A tryptophan set in a loop, followed by a leucine and a proline, was the most distinctive residue of this site on the DUF1835 domain-containing protein from Aquitalea. Nearby lay a helical surface rich in glycine and alanine, with charged residues around it. Every structure and every effect on binding described here was predicted by computation, and none was measured.

Target sequence: MTQSTVQLLTGPSAAQALRTLLPGDEVLEVVEDFAHGPLADADAIDPQARVAWWNRIWWSMRWLPDIDEAFLKDYWHCRKQLFRVFAQRQPLCLWLGDGAHDRLLLAMVCAHAHASQPLSLVEAGGKVAIQHNGRVAMGMCGQQEIRQLIGTARPVGQAERQHLAAEWEHWQQAPAGWRELHHGQLLQQSADCFDAALLDALRRDGPQAAARLVGGVMAQHVTAFVPDTYLFWRLAMLAEACLVVLTPQADGPPHVALR

Starting design, an 85-residue minibinder: KLKEKIKKLMKKLFKKLSKYSSKLKSKDKSFFSGFFFYHFHKYKNAFKKFKNKGDDLSDKELRRIYFLLKFLSEYLEAFLEKAER

Backbone model:
């Protein structure tokens, strides 16, 4: 009873709200996104393939100075702290939105947590008024939402832990690509599942700054919570496939047009 | 010259944010804050660095800050335009 609970979640705004509202608890902000890319070694101490994937993502955005270094520093820090939490069997509470990235995070935690380590979770879906296309991400939650969700934590029972751990092992072996959560079930999507949306927006709006294209697709895309970094990687792949042209700019982000 | 371009971008960005913030209802404000602060937070170090140390920054550092803020400005304009529809 002497250990505080570690609070684990995605989103800097939600993490800051938790630090304010639960000042006695350690808050770990997740710097990872299991909705995309290879997972086979993603929870290993030395995740060579997962790091190579993140380096590929950041290479596609190399025109943006120094952001990859800042990301990787936080990435390694988060992992180091999370492995400490597992090793010390500290009580752990996960805060989940409706996205595949949160479901897979829970699955990974269940695969690693010792049976004696207390696990609980807070589920935001259906409990807060904010939403995007009927879904909520923890990144959308601020202090009002966090206050509404405090006290709703529930334990993760042993049978649920075993099911989720098996789910994590399954998805570690599945093809790399995009993972979507649909009516409580994880679905495999191809890596190019957003390419049509990018191309359709270019057909509709014509040549533009790549940042404008990505921002617009993110705001209106039905699949919640696709990160801008993933869409920039897709634009790089479309350019490699000669379907778009990315034109460097001397004083800003690249411009993109249909080929 | 580059410092003035950065000041102009920051002023434009704050004006845009202030306009959208004043028009958002509580529900929309929470949604906007969640998506916006996630992405804006990634780039806010550049914003703070210029504001706190701008007179001491080299031309190379100022170019980096300008690129980050220009990217953020274009990204957020598109996001906010589409999110309002």
């Amino acid at each position: 009873m002497t250990q505080s609970t570690v609070q684990l979640l995605t989103g800097p705004s939600a993490a800051q709200a938790l630090r304010t509202l639960l000042p006695g608890d350690e808050v770990l902000e997740v710097v990872e996104d299991f909705a995309h890319g290879p997972l086979a070694d993603a929870d290993a101490i030395d995740p060579q393939a997962r790091v190579a994937w993140w380096n590929r993502i950041w290479w596609s955005m190399r025109w943006l100075p120094d952001i990859d270094e800042a990301f990787l520093k936080d990435y390694w820090h988060c992992r180091k702290q999370l492995f400490r939490v597992f090793a010390q069997r500290q009580p752990l509470c996960l805060w989940l939105g409706d996205g595949a990235h949160d479901r897979l995070l829970l699955a990974m935690v269940c695969a690693h947590a010792h049976a004696s380590q207390p696990l609980s979770l807070v589920e935001a879906g259906g409990k807060v008024a904010i939403q995007h296309n009927g879904r909520v991400a923890m990144g959308m939650c601020g202090q009002q939402e966090i206050r509404q969700l405090i006290g709703t934590a529930r334990p993760v029972g042993q049978a649920e832990r075993q099911h989720l751990a098996a789910e994590w092992e399954h998805w570690q072996q599945a093809p790399a690509g995009w993972r979507e959560l649909h009516h409580g079930q994880l679905l495999q999507q191809s890596a190019d599942c957003f390419d049509a949306a990018l191309l359709d927006a270019l057909r509709r709006d014509g040549p533009q700054a790549a940042a404008r294209l990505v921002g617009g697709v993110m705001a209106q895309h039905v699949t919640a919570f696709v990160p801008d970094t993933y869409l920039f990687w897709r634009l790089a792949m479309l350019a490699e496939a000669c379907l778009v042209v990315l034109t460097p700019q001397a004083d800003g982000p690249p411009h993109v047009a249909l080929r | 010259k580059l410092k003035e371009k950065i000041k102009k971008l920051m002023k434009k960005l704050f004006k845009k944010l202030s306009k959208y913030s004043s028009k958002l209802k509580s529900k929309d404000k929470s949604f906007f804050s969640g998506f916006f602060f996630y992405h804006f937070h990634k780039y806010k170090n550049a914003f703070k660095k210029f504001k706190n140390k701008g007179d001491d920054l080299s031309d190379k550092e100022l170019r980096r800050i300008y690129f980050l803020l220009k990217f953020l400005s274009e990204y957020l304009e598109a996001f906010l335009e589409k999110a309002e529809r």

The binder met the target with its second and third helices. From the third, Phe71 lay against that tryptophan, the target's Trp63, while Tyr75 and Phe79 covered the target helix around Gly215 and Met218. Each mutant was made from, and compared with, the best design so far, called the template.

According to the structural model, changing tyrosine 38 to lysine left binding about the same. In the binder's second helix, Tyr38 had only grazed the target's Pro12. The lysine reached the target's Val31 and hydrogen-bonded to the backbone of Val30, while the binder's Glu77 lost its salt bridge to the target's Arg212. Gains and losses may have cancelled, and the edit was not kept.

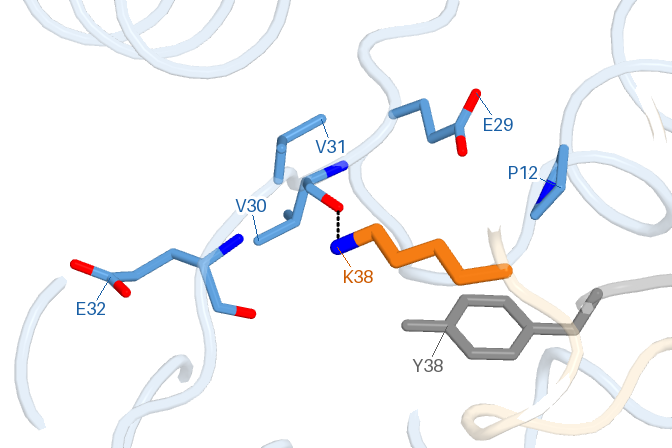
Tyrosine 38 to lysine, with the old side chain in gray, the new one in orange, and the target's Pro12 and Glu29 through Glu32 in blue. These views use one predicted model apiece and draw its polar contacts as dashes; only those that persist from model to model count as bonds in the text.

The predicted consequence of changing lysine 27 to arginine was roughly preserved binding. This second-helix lysine had no steady partner, and arginine merely brushed the target's Ala129 and Gln131. The binder shifted, bringing its Phe31 and Phe35 onto the target's Val222 while giving up contacts elsewhere. One long, positive side chain apparently served as well as another at this edge, and the template stayed as it was.

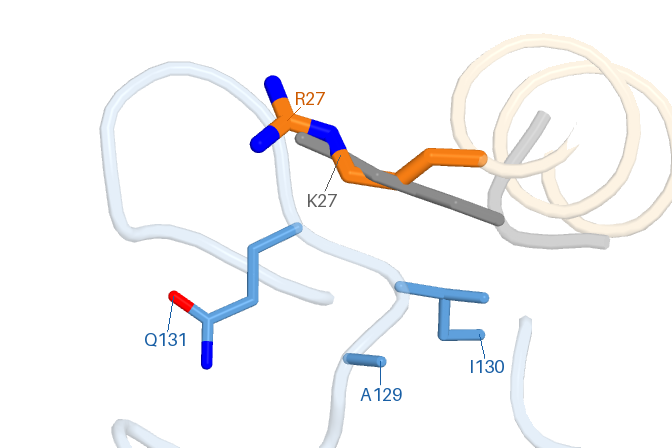
Lysine 27 to arginine, beside the target's Ala129, Ile130 and Gln131.

Under the edit of lysine 27 to isoleucine, computed affinity hardly moved. Neither side chain made lasting contact with the target, although the pose shifted again. Together with the arginine mutant, this suggested that position 27 needed neither charge nor length in this template. Lysine was retained.

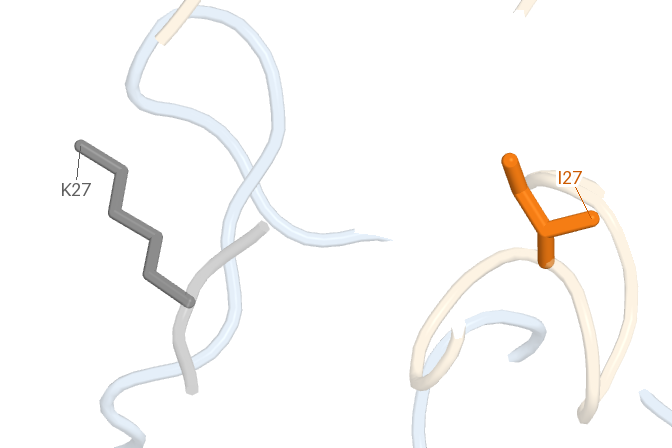
Lysine 27 to isoleucine, with the old binder laid onto the new pose and no target residue close enough to draw.

In the structural model, changing leucine 68 to asparagine decreased binding. From the third helix, Leu68 had rested on the target's Leu64 and Pro65, a nonpolar stretch of the tryptophan's loop. The mutant could not be placed on the target with confidence, so its contacts were unknown. Asparagine is polar and less comfortable in a helix, and either property could have contributed. The edit was dropped.

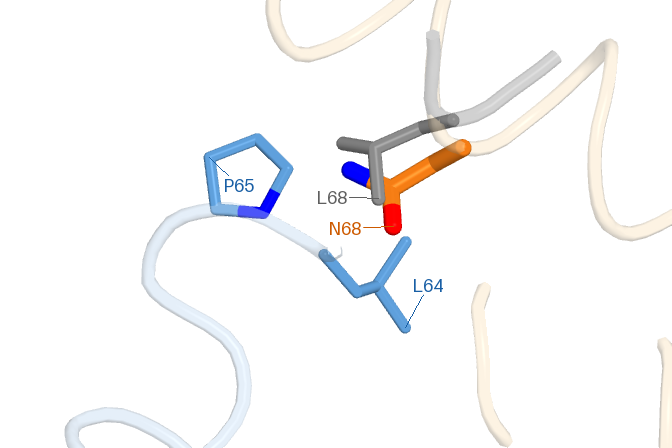
Leucine 68 to asparagine, with the target's Leu64 and Pro65.

Changing alanine 83 to tyrosine resulted in greatly strengthened predicted binding. Near the end of the third helix, the alanine had scarcely reached the target's Ala219. Tyrosine extended to the target's His132 and Val222, lying against both and forming a hydrogen bond with the histidine. The pose also shifted, and the binder's Phe31 and Phe35 joined it on Val222. A large ring with a polar tip plausibly suited this mixed surface, which a methyl group was too short to use. This mutant became the template.

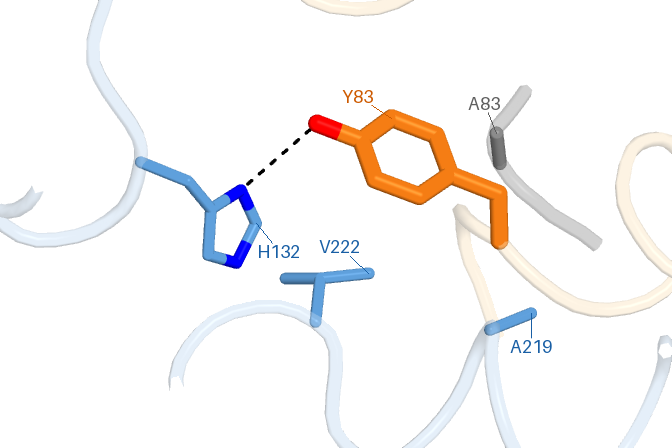
Alanine 83 to tyrosine, with the target's His132, Ala219 and Val222.

With lysine 70 changed to proline, modelled affinity moved downward. Lys70, in the third helix, had formed a salt bridge with the target's Asp251, a loop residue that proline only skimmed. The bridge between the binder's Arg64 and the target's Asp66 also disappeared. Besides removing a charge, proline lacks the backbone hydrogen that a helix uses for bonding, so it may have disturbed the helix itself. The template kept its lysine.

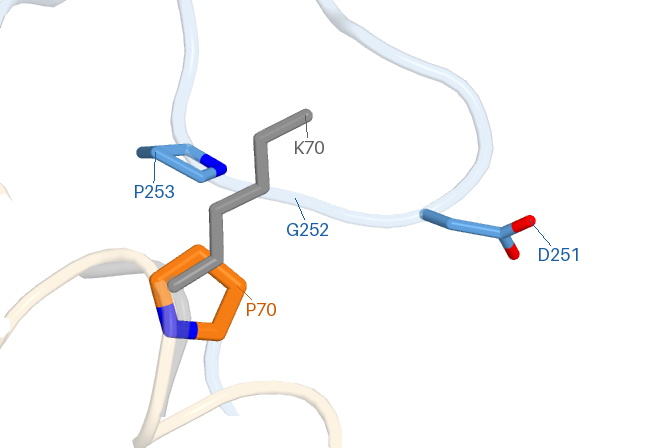
Lysine 70 to proline, beside the target's Asp251, Gly252 and Pro253.

The model indicated that changing phenylalanine 79 to tryptophan decreased binding. Phe79 had lain across the target's Met218, Ala219 and Val222. Tryptophan kept Ala219 and Val222 but lost Met218, as did the binder's nearby Tyr75. Although the binder's Phe40 picked up that methionine, the bulkier ring probably fitted less well between the two helices. The edit was set aside.

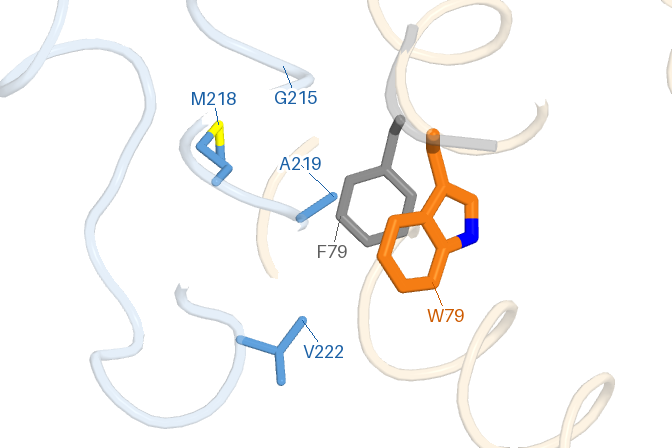
Phenylalanine 79 to tryptophan, with the target's Gly215, Met218, Ala219 and Val222.

The computed consequence of changing tyrosine 83 to valine was greatly weakened binding. The hydrogen bond to the target's His132 vanished, along with the packing on His132 and Val222, leaving only a faint touch on Ala219. Valine thus behaved much as alanine had, which suggested that a short nonpolar side chain could not substitute for reach. Tyr83 stayed in the template.

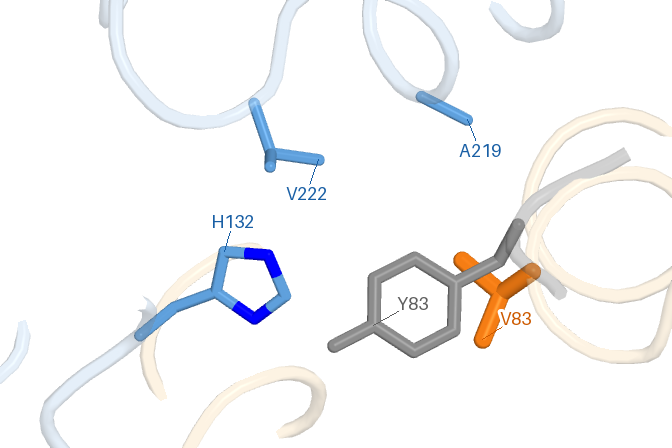
Tyrosine 83 to valine, with the target's His132, Ala219 and Val222.

Under the edit of phenylalanine 79 to glutamine, predicted affinity fell sharply. The ring that had covered the target's Met218, Ala219 and Val222 was gone, and no reliable pose emerged to show what replaced it. A flexible amide would be a poor partner for that nonpolar patch. Read alongside the tryptophan mutant, the result implied a need for both hydrophobic character and a particular size, and Phe79 was retained.

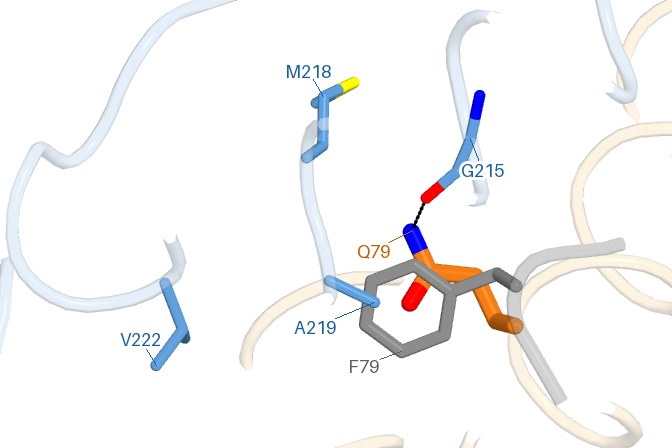
Phenylalanine 79 to glutamine, with the target's Gly215, Met218, Ala219 and Val222.

According to the model, changing phenylalanine 32 to leucine increased binding. Neither residue at this second-helix position had a steady contact with the target. Elsewhere, the binder's Tyr75 gained packing against the target's Asp228, but the contacts did not really explain the improvement. Leu32 was carried forward with Tyr83 in the new template.

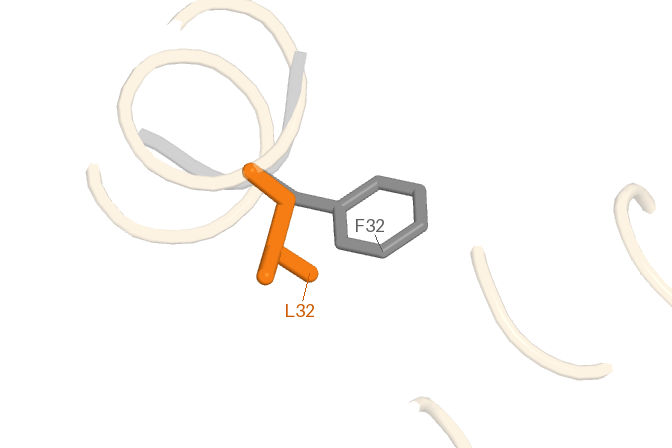
Phenylalanine 32 to leucine, with no target residue close enough to draw.

Changing lysine 42 to histidine led to much weaker predicted binding. From the second helix, Lys42 had leaned on the target's Trp58 and paired its charge with Asp228. Histidine, shorter and mostly neutral, kept only a glancing contact with the aspartate, and the binder's neighbouring Tyr43 came away from the target's Leu64 and Ile67. Lysine's long carbon chain and charged tip seemed better matched to this spot, so the template was unchanged.

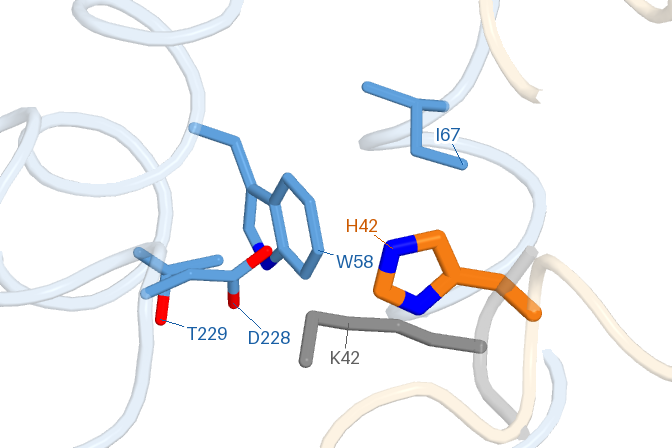
Lysine 42 to histidine, among the target's Trp58, Ile67, Asp228 and Thr229.

With phenylalanine 71 changed to leucine, expected affinity stayed about level. Phe71 had sat among the target's Trp63, Leu64, Ala211, Phe232 and Pro253. Leucine let go of Leu64 and Pro253 but held the rest, and the binder's Lys60 gained a salt bridge to the target's Asp66. The pocket appeared to accept a smaller hydrophobic residue, perhaps helped by such adjustments outside it. With no clear gain, the edit was not adopted.

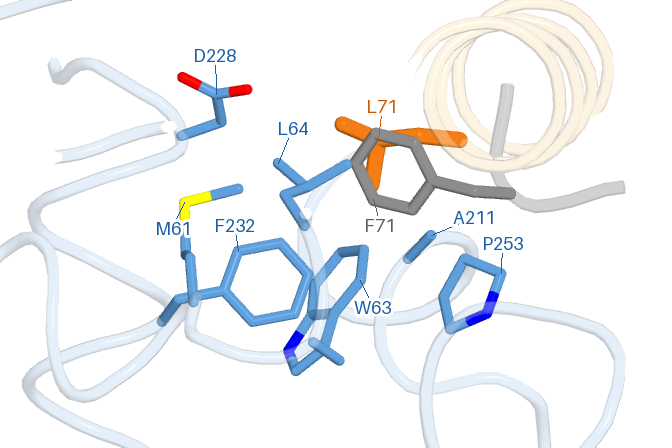
Phenylalanine 71 to leucine, among target residues including Trp63, Leu64, Ala211, Phe232 and Pro253.

In the structural model, changing phenylalanine 35 to leucine greatly decreased binding. This second-helix ring had pressed on the target's Met218 and Val222, whereas leucine met Met140 instead. Contacts farther away also lapsed, including that of the binder's Tyr75 with the target's Asp228. The substitution tolerated at position 71 was costly here, possibly because leucine left the original patch altogether. Phe35 remained.

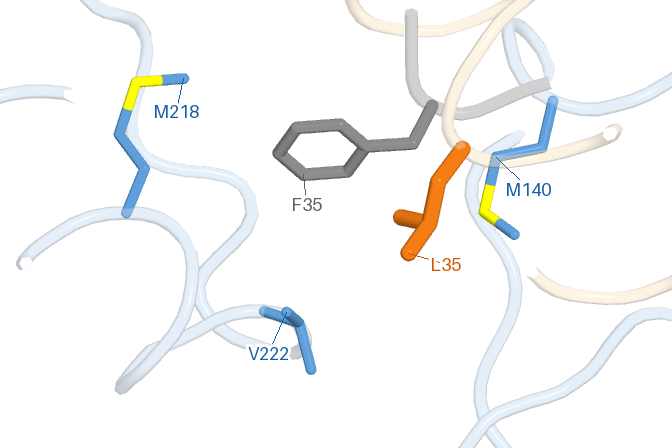
Phenylalanine 35 to leucine, with the target's Met140, Met218 and Val222.

The predicted consequence of changing arginine 64 to glutamine was strengthened binding. In the third helix, Arg64 had rested on the target's Pro65 and hydrogen-bonded to its backbone, and glutamine kept only the packing. The binder shifted, setting its Lys27 against the target's Gln131 and His132 in place of its Phe31, and its Ser30 against the target's Ile130. The local contacts did not account for the gain, which may have come from this repositioning. Gln64 joined Leu32 and Tyr83 in the template.

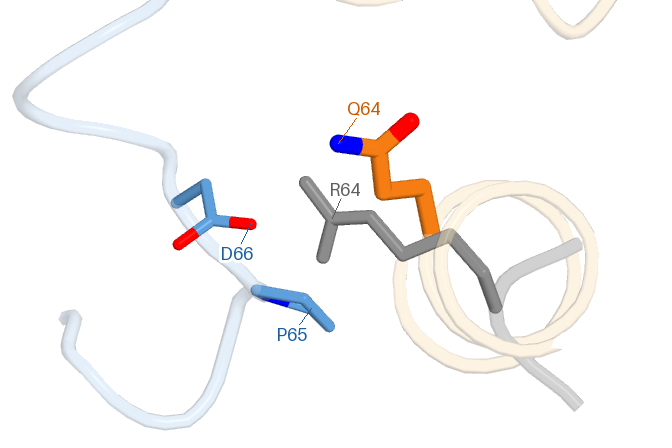
Arginine 64 to glutamine, near the target's Pro65 and Asp66, with the old binder laid onto the new pose.

Under the edit of lysine 42 to phenylalanine, computed affinity dropped steeply. In this template Lys42 lay against the target's Trp58 and Ile67, and phenylalanine held only Ile67. The recently gained contacts of the binder's Lys27 and Ser30 were also lost. Both rings tried at position 42 gave up Trp58, while lysine here had no salt bridge to lose, so its reach and flexibility may have mattered as much as its charge. The edit was discarded.

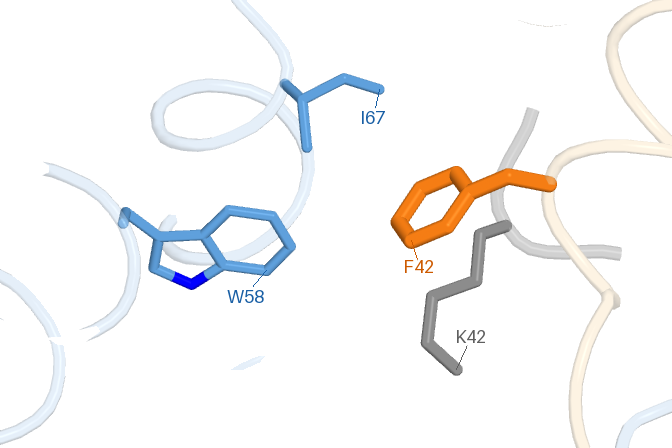
Lysine 42 to phenylalanine, near the target's Trp58 and Ile67, with the old binder laid onto the new pose.

The model indicated that changing phenylalanine 31 to glycine greatly decreased binding. Phe31, in the second helix, had covered the target's Val222, while glycine only came near Ile130 and Met140. The pose shifted, and the binder's Lys27 left the target's Gln131 and His132. Removing the ring probably cost nonpolar packing, and glycine may also have loosened the helix. The template kept Phe31.

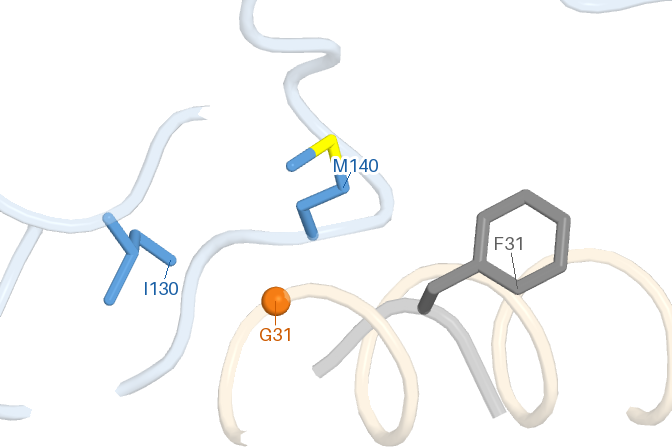
Phenylalanine 31 to glycine, near the target's Ile130 and Met140, with the old binder laid onto the new pose.

The best design carried three edits: phenylalanine 32 to leucine, arginine 64 to glutamine and alanine 83 to tyrosine. It was predicted to bind far better than the starting design, and its interface was modelled with confidence.

Final sequence: KLKEKIKKLMKKLFKKLSKYSSKLKSKDKSFLSGFFFYHFHKYKNAFKKFKNKGDDLSDKELRQIYFLLKFLSEYLEAFLEKYER

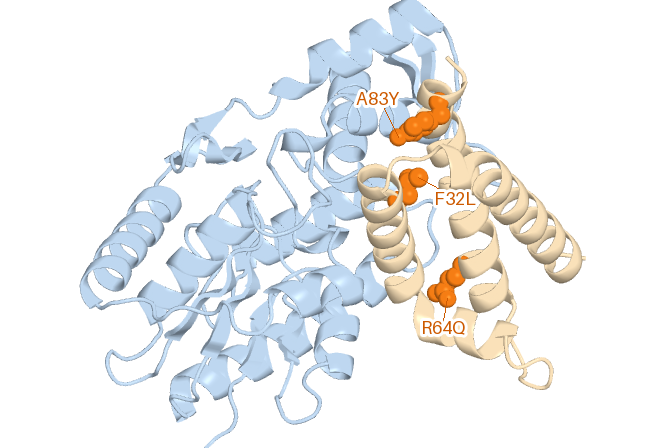
The whole final complex, with the target in pale blue, the binder in pale orange, and the edited Leu32, Gln64 and Tyr83 as orange spheres.

Overall, the predictions favored a binder that covered the target's Met218, Ala219 and Val222 with phenylalanines at positions 31, 35 and 79, with the untested Tyr75 alongside. Against the loop bearing the target's Trp63, they favored hydrophobic side chains: leucine at 68, and phenylalanine or leucine at 71. Lysine was preferred at 42, by the target's Trp58, and at 70, by its Asp251 loop. Tyrosine at 83 gave the largest predicted gain, although its contacts with the target's His132 and Val222 were no longer evident in the final pose. Leu32 and Gln64 helped for less clear reasons, while positions 27 and 38 tolerated the edits tried. The predictions argued against polar amides at 68 or 79, tryptophan at 79, rings at 42, smaller side chains at 31, 35 or 83, and proline within the helix at 70.